The target was a RanBP2-type domain-containing protein from Gammaproteobacteria. Its site was mostly helical, with exposed leucines set among acidic side chains, and the binder was a nanobody. All structures and binding effects described here were computed, and none were measured.

Target sequence: MRKLTTAPSIITINHYRNLLRSEGIDAFLRNEHLGSIVGEMPFQEVWPELWINNDLDYDRALQLIDAETLLQESPGEIWRCGNCGEDNEGQFAACWSCGLEN

Starting nanobody: QVQLVESGGGLVQAGGSLRLSCTASGRTDNIILYAWFRQAPGKERDRVSAITVLAGTTWYHDSVKGRFTISRDNAKNTVYLQMNSLKPEDTAVYYCAAVALINRHVREYYQYWGQGTQVTVSS

A model of the two together, with the target as the first chain:
Amino acid sequence: MRKLTTAPSIITINHYRNLLRSEGIDAFLRNEHLGSIVGEMPFQEVWPELWINNDLDYDRALQLIDAETLLQESPGEIWRCGNCGEDNEGQFAACWSCGLEN
Amino acid sequence: QVQLVESGGGLVQAGGSLRLSCTASGRTDNIILYAWFRQAPGKERDRVSAITVLAGTTWYHDSVKGRFTISRDNAKNTVYLQMNSLKPEDTAVYYCAAVALINRHVREYYQYWGQGTQVTVSS
């Protein structure tokens, strides 16, 4: 078995698992309860993880996930960080310079 | 190494329909997503619709939901945009675009673009 990706949202990771399963890939989550329990501590190392059981599915699974991410990514208007003043592309939830969420 | 050719644009009355086609040729095996963009005079280019190659998952801009339908014929390497209930504000040059799975670190992945096809909706 092999890890594919992580994301801060259990909703996003469940969406990817369901997508992979609908395409015949045996996919499962790790840390899905940690994100719910430690929601007050949103560190990347406690994010939900998406895994597959059959390593031979890895490249196809990545293509499915990458395409889905790009599909959901909306070109957005530029936003300016209220903390440091740097411009950010609309698809990013956090400032690239200082990490403050929009 | 990938060429996209659009067709199906033209002049149509408000409430009418058009179907755009985009045929891909060349090394298409790495393409993961096709999209339709449009650009009206004086405006930025906006994504109208998109479809994923493997799963066939679709996306629509809110301004076209319920009116436009994207589809793909895998055997013909062709992506379609069925545009129904057309409005004058749909007037634009429509572009077919594609994303290849080459570099996950690049934020803008649309590497291949067609020449564009004009859609004009008269009132």

Residues are numbered sequentially along each chain, without an antibody numbering scheme. Each candidate was built on the incumbent, meaning the best design up to that point.

The first candidate put two charges into CDR2, T52D and A55K. Thr52 had rested on the target's Ala67 and Leu71, and Ala55 on its Glu23. Introducing them gave a decline in predicted binding. No reliable pose emerged, but burying an aspartate against nonpolar side chains was one plausible cost.

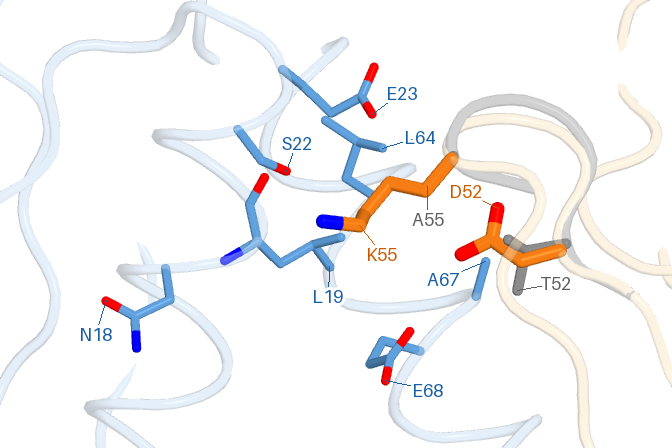
T52D and A55K near target Glu23, Ala67 and Glu68, with old side chains gray, new ones orange and target residues blue. Only one of the repeated predictions is pictured each time, with dashes for its possible hydrogen bonds; the text goes by what most predictions agree on, which may be fewer bonds.

V106I enlarged a CDR3 valine that had no lasting contact with the target. The binder bearing it was predicted to stick about as well as the incumbent. The isoleucine found no partner either, although the binder's Arg104 added packing against target Asp66.

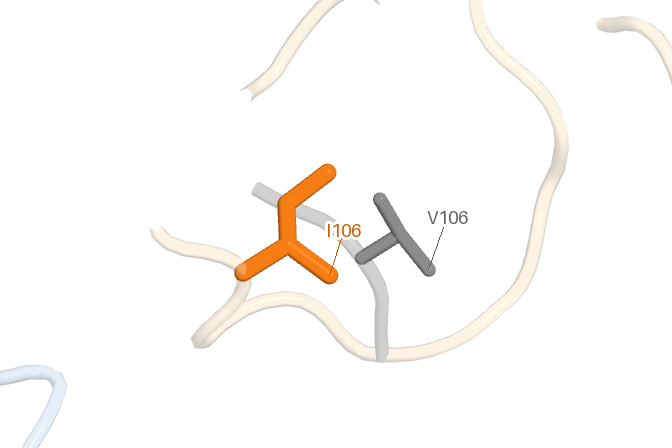
V106I, with no target residue close enough to draw.

I31Y placed an aromatic ring in CDR1, where Ile31 had not engaged the target. For predicted binding, the change was neutral. The tyrosine also stayed unengaged, so its extra surface probably had nothing to cover.

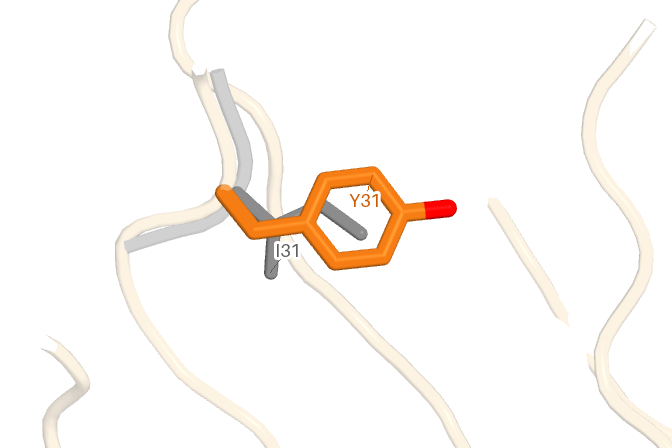
I31Y, with no target residue in drawing range.

Next came L33W with L54V. Leu33 had lain against the target's Leu70 and Leu71, and Leu54 against its Gln63 and Leu64. Next to the incumbent, this variant was predicted to bind far worse. It could not be placed with confidence. Tryptophan may have crowded the leucine pair, or the shorter valine may have left a gap.

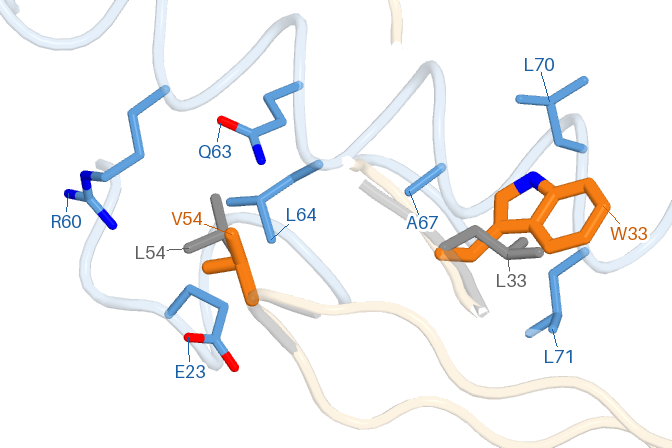
L33W and L54V near target Gln63, Leu64, Leu70 and Leu71.

V99M and R104G altered CDR3, where Val99 had touched target Leu70, and Arg104 had leaned on target Leu62 while forming a salt bridge with Asp66. The variant's modelled binding fell short of the incumbent's. Met99 kept the Leu70 contact, but Gly104 held nothing, and new contacts from the binder's Thr57 and Val106 did not compensate. Losing the side chain at 104, or loosening the loop with glycine, could explain this, though methionine may have contributed.

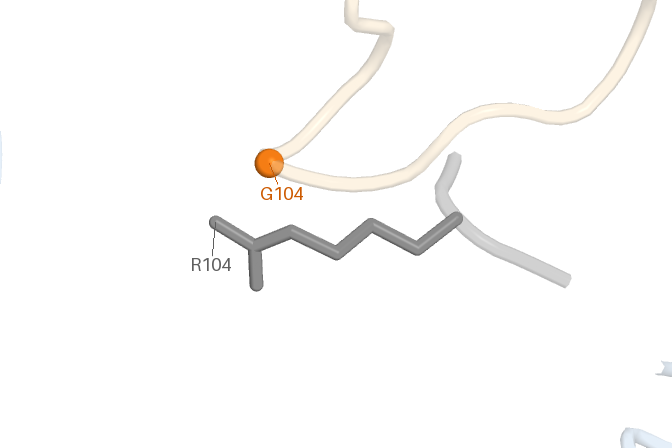
R104G, with no target residue near enough to show.

Another candidate combined R104K, at the arginine paired with target Asp66, and R107H, at one with no regular partner. Making both produced no real shift in predicted binding. The pose moved, Lys104 only grazed Asp66, and the binder's Tyr109 left target Leu70. Apparently neither the salt bridge nor that tyrosine contact was essential.

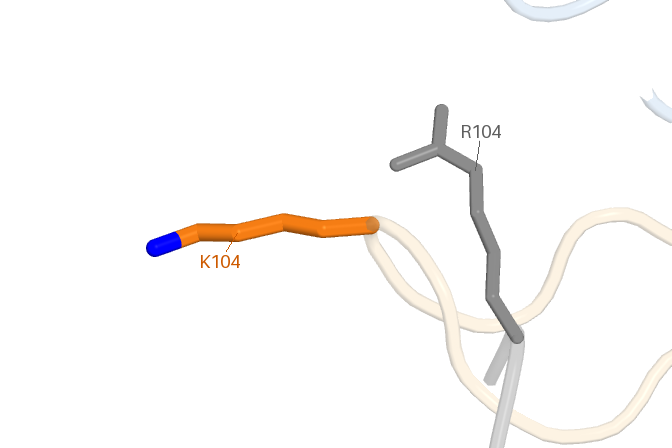
R104K, with no target residue close enough to appear.

A50F replaced a CDR2 alanine that had just brushed target Leu71. The binder carrying it was predicted to stick far worse than the incumbent, and it had no dependable pose. This change came alone, so the loss belonged to position 50, where there was probably no room for a ring.

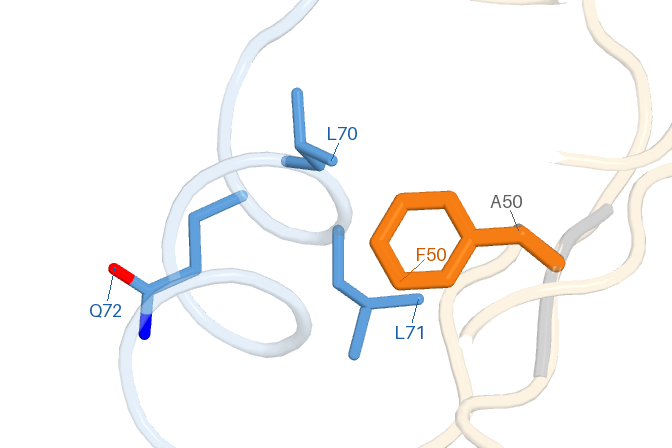
A50F beside target Leu70, Leu71 and Gln72.

I32S and T52W came together. Ile32 had covered the target's Gln63, Asp66 and Ala67, while Thr52 had met its Ala67 and Leu71. For computed binding, the pair was severely detrimental. With no trustworthy pose to inspect, the likely causes were lost nonpolar packing at 32, excess bulk at 52, or both. The starting design remained the incumbent.

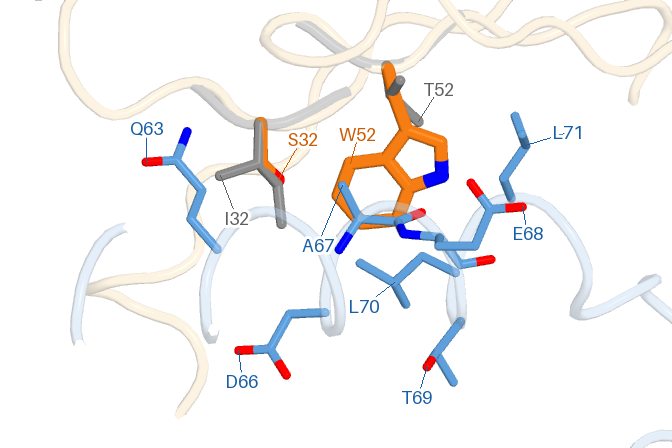
I32S and T52W near target Gln63, Asp66, Ala67 and Leu71.

T57R and Y109R brought in two arginines. Thr57 in CDR2 had touched target Leu71, and Tyr109 in CDR3 had touched target Leu70. Compared with the incumbent, the variant was predicted to bind better, and both changes were carried forward. Arg57 lay against target Leu19 and formed a salt bridge with Glu68, while Arg109 had no stable contact. The binder's Ile32 also reached Leu70. Arg57 seemed the likelier contributor, since its long aliphatic stem and charged tip suited a leucine beside a glutamate, but neither change was tried alone.

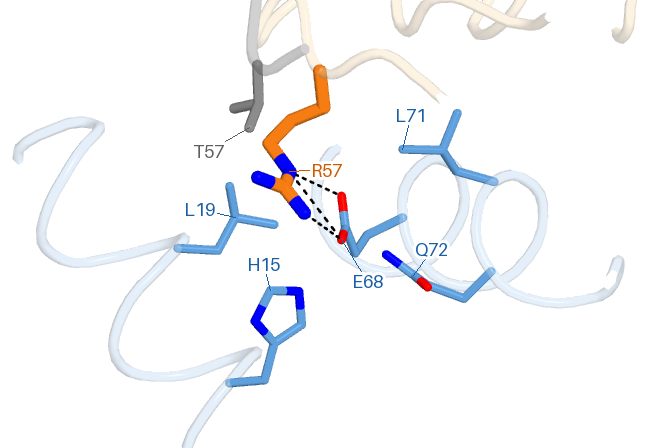
T57R among target His15, Leu19, Glu68 and Leu71.

L101W enlarged a CDR3 leucine that, in the new incumbent, only skimmed the target's Gln63 and Asp66. The variant's predicted binding outperformed the incumbent's, and the change was kept. Trp101 spread across target Asp59, Leu62, Gln63 and Asp66, and hydrogen-bonded to Asp66. A broad ring carrying a hydrogen-bond donor probably suited this partly polar surface, enough to outweigh the binder's Ile32 leaving Leu70 and its Leu54 leaving Gln63.

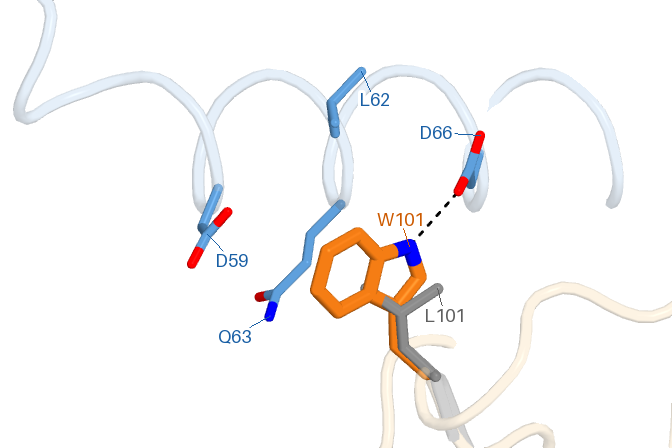
L101W with target Asp59, Leu62, Gln63 and Asp66.

On that background, R104M removed the arginine bridged to target Asp66, and V106N replaced an unengaged valine. Introducing the pair left predicted binding about where it was. Met104 settled against the target's Asp66 and Leu70, while Asn106 stayed free. Packing may have substituted for the charge pair, something the earlier glycine could not offer.

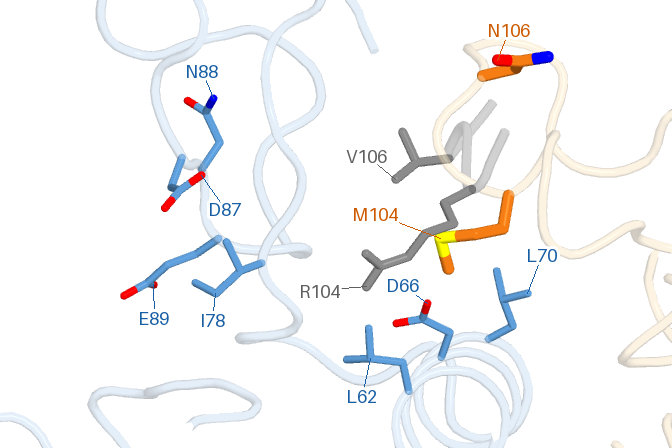
R104M and V106N near target Leu62, Asp66, Leu70 and Glu89.

T52V and R57I made CDR2 more hydrophobic. Thr52 had sat on the target's Ala67 and Leu71, and Arg57 had engaged its Leu19 and Glu68. This binder was expected to stick far worse than the incumbent. Val52 kept the same neighbours, but Ile57 reached only Leu71. The pose shifted, and the binder's Leu33 lost target Leu70, though its Arg109 gained a hydrogen bond to the backbone of target Gly90. The missing Glu68 salt bridge was a likely cost, and the missing threonine hydroxyl may have been another.

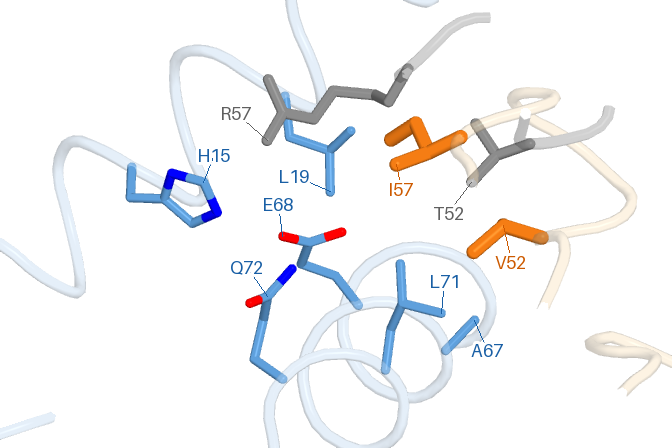
T52V and R57I near target Leu19, Ala67, Glu68 and Leu71.

R109K exchanged one positive side chain for another, at an arginine that by then rested on target Glu89. For modelled binding, it was neutral. Lys109 lay against target Leu70 instead, suggesting that this position could trade partners at little cost.

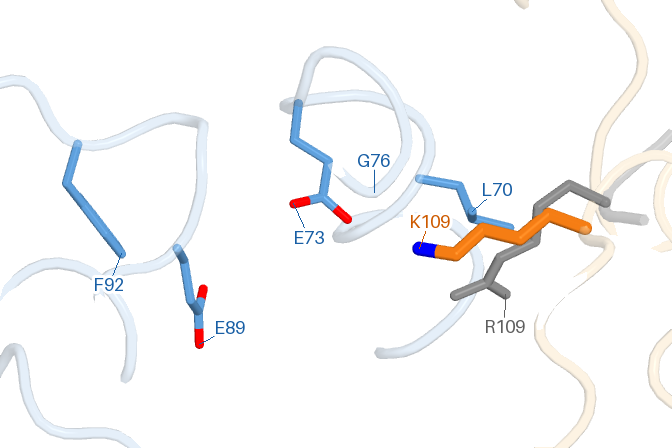
R109K with target Leu70, Glu73, Glu89 and Phe92.

T52L and R109L replaced the threonine on target Ala67 and Leu71 and the arginine on target Glu89. Set beside the incumbent, the variant was predicted to bind far worse. Leu52 added target Glu68 to its contacts, while Leu109 hardly reached Leu70. In the shifted pose, the binder's Trp59 and Ile102 gained contacts, but its Ile32 lost Gln63 and Asp66, and its Ala55 lost Glu23. Leucine at 52 may have pushed the binder off its seat, although the lost charge at 109 could also have mattered.

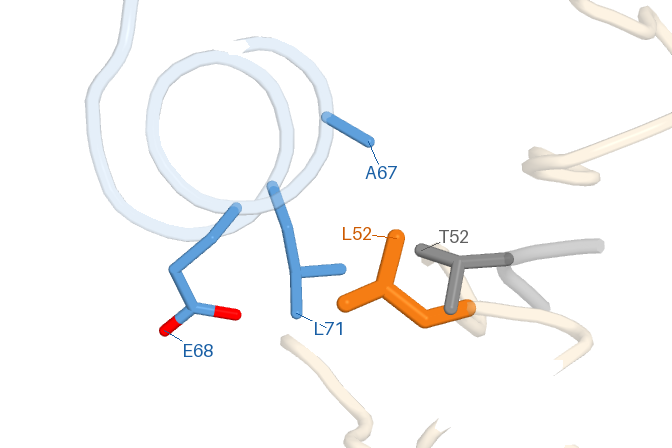
T52L beside target Ala67, Glu68 and Leu71.

L54N was paired with N103D. Leu54 had packed against target Leu64, and Asn103 had no consistent partner. The variant's computed binding underperformed the incumbent's. Asn54 made only glancing contact with the target's Glu23, Gln63 and Leu64, and Asp103 remained unengaged. Giving up leucine-to-leucine packing probably hurt, as might adding negative charge near an acidic site.

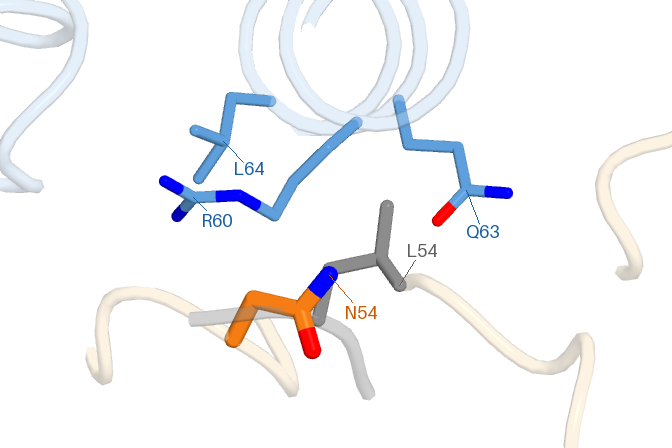
L54N with target Arg60, Gln63 and Leu64.

I32Y and I51R changed the isoleucine covering target Gln63, Asp66 and Ala67, and another at the fringe of target Leu71. Putting them in brought a decline in predicted binding. Tyr32 kept Ala67 and hydrogen-bonded to Asp66 but lost Gln63, while Arg51 stayed peripheral. The binder's Arg109 gained a salt bridge to Asp66, and its Trp101 lost the hydrogen bond there. The new partners may have displaced a more useful interaction with that aspartate.

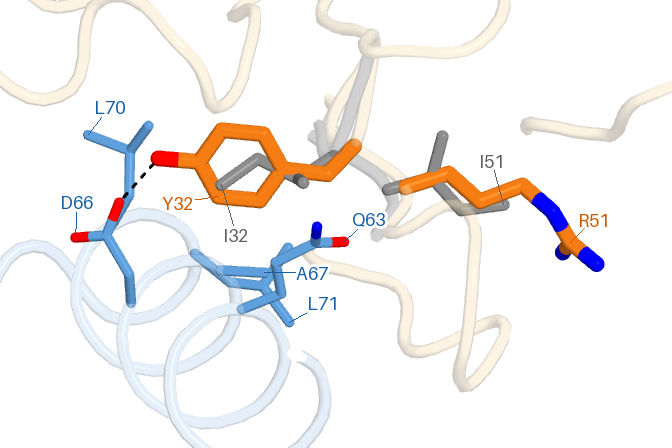
I32Y and I51R near target Gln63, Asp66, Ala67 and Leu71.

W59M and H105F replaced a tryptophan on target Leu71 and a histidine with no settled contact. The binder bearing them was predicted to hold on about as well as the incumbent. The pose moved, but Met59 still met Leu71 and Phe105 found no partner. A flexible nonpolar side chain seemed sufficient at 59.

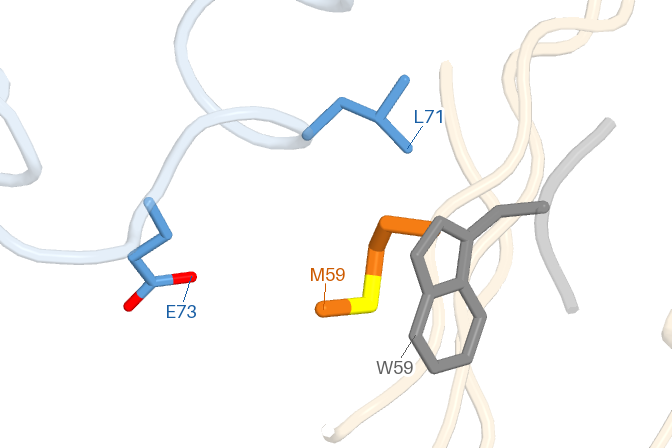
W59M beside target Leu71 and Glu73.

H105W tried a larger ring in place of the same unengaged histidine. Its predicted effect on binding was neutral. Trp105 did reach target Trp96, outside the main site, and the contacts did not explain why that brought no benefit.

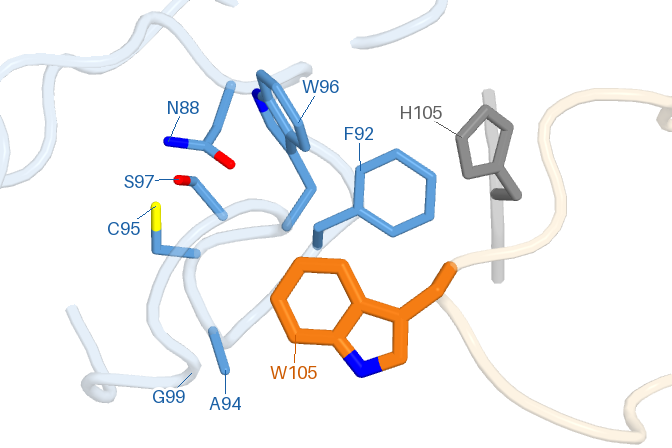
H105W near target Phe92, Cys95 and Trp96.

L33I and I51Y altered the leucine on the target's Leu70 and Leu71, and the isoleucine that grazed its Leu71. Next to the incumbent, the variant was predicted to bind about equally well, and it was not adopted. Ile33 held both leucines, Tyr51 stayed marginal, and the binder's Arg109 picked up a salt bridge with target Glu73. Keeping similar aliphatic bulk at 33 probably preserved the fit.

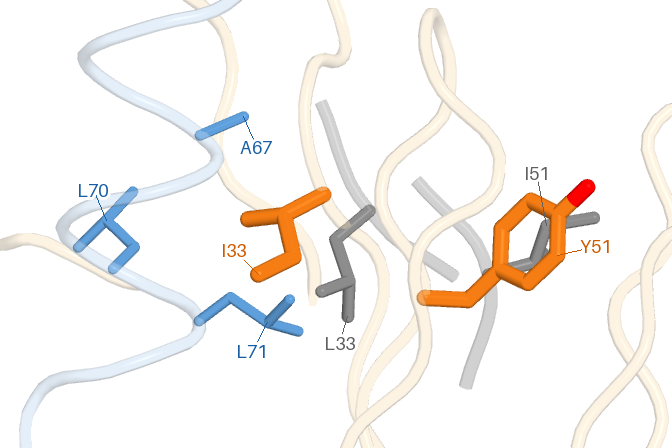
L33I and I51Y with target Ala67, Leu70 and Leu71.

The best design overall carried T57R, L101W and Y109R. Its predicted binding was far better than the starting nanobody's, with moderate confidence in the modelled interface.

Final nanobody: QVQLVESGGGLVQAGGSLRLSCTASGRTDNIILYAWFRQAPGKERDRVSAITVLAGRTWYHDSVKGRFTISRDNAKNTVYLQMNSLKPEDTAVYYCAAVAWINRHVRERYQYWGQGTQVTVSS

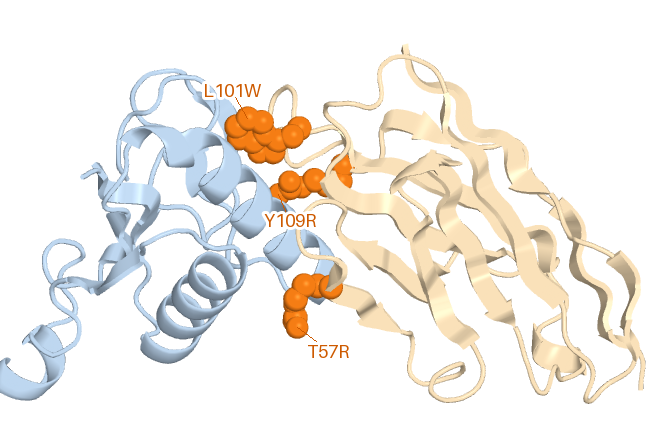
The whole final complex, with the target pale blue, the binder pale orange and the T57R, L101W and Y109R side chains as orange spheres.

For this target, the predictions favored close nonpolar packing over its Leu64, Ala67, Leu70 and Leu71. On the binder, that meant Ile32, leucine or isoleucine at 33, Leu54, Val99, and tryptophan or methionine at 59, with small residues retained at Ala50 and Thr52. Framework Arg47, never varied, hydrogen-bonded to the backbone of target Leu70 and Leu71.

Around that core, they favored side chains that combined packing with a polar bond to an acid: tryptophan at 101 for target Asp66 and, less cleanly isolated, arginine at 57 for target Leu19 and Glu68. Binder position 104 accepted long side chains with or without charge, and 109 took arginine or lysine. The changes tried at 31 and 105 through 107 made little difference.

The clearest thing to avoid was a bulky ring at 50. Every candidate that replaced Thr52 also lost predicted binding, as did those with serine or tyrosine at 32, tryptophan at 33, valine or asparagine at 54, isoleucine at 57, or glycine at 104. Each of those came with a second change, so they were grounds for caution rather than firm rules.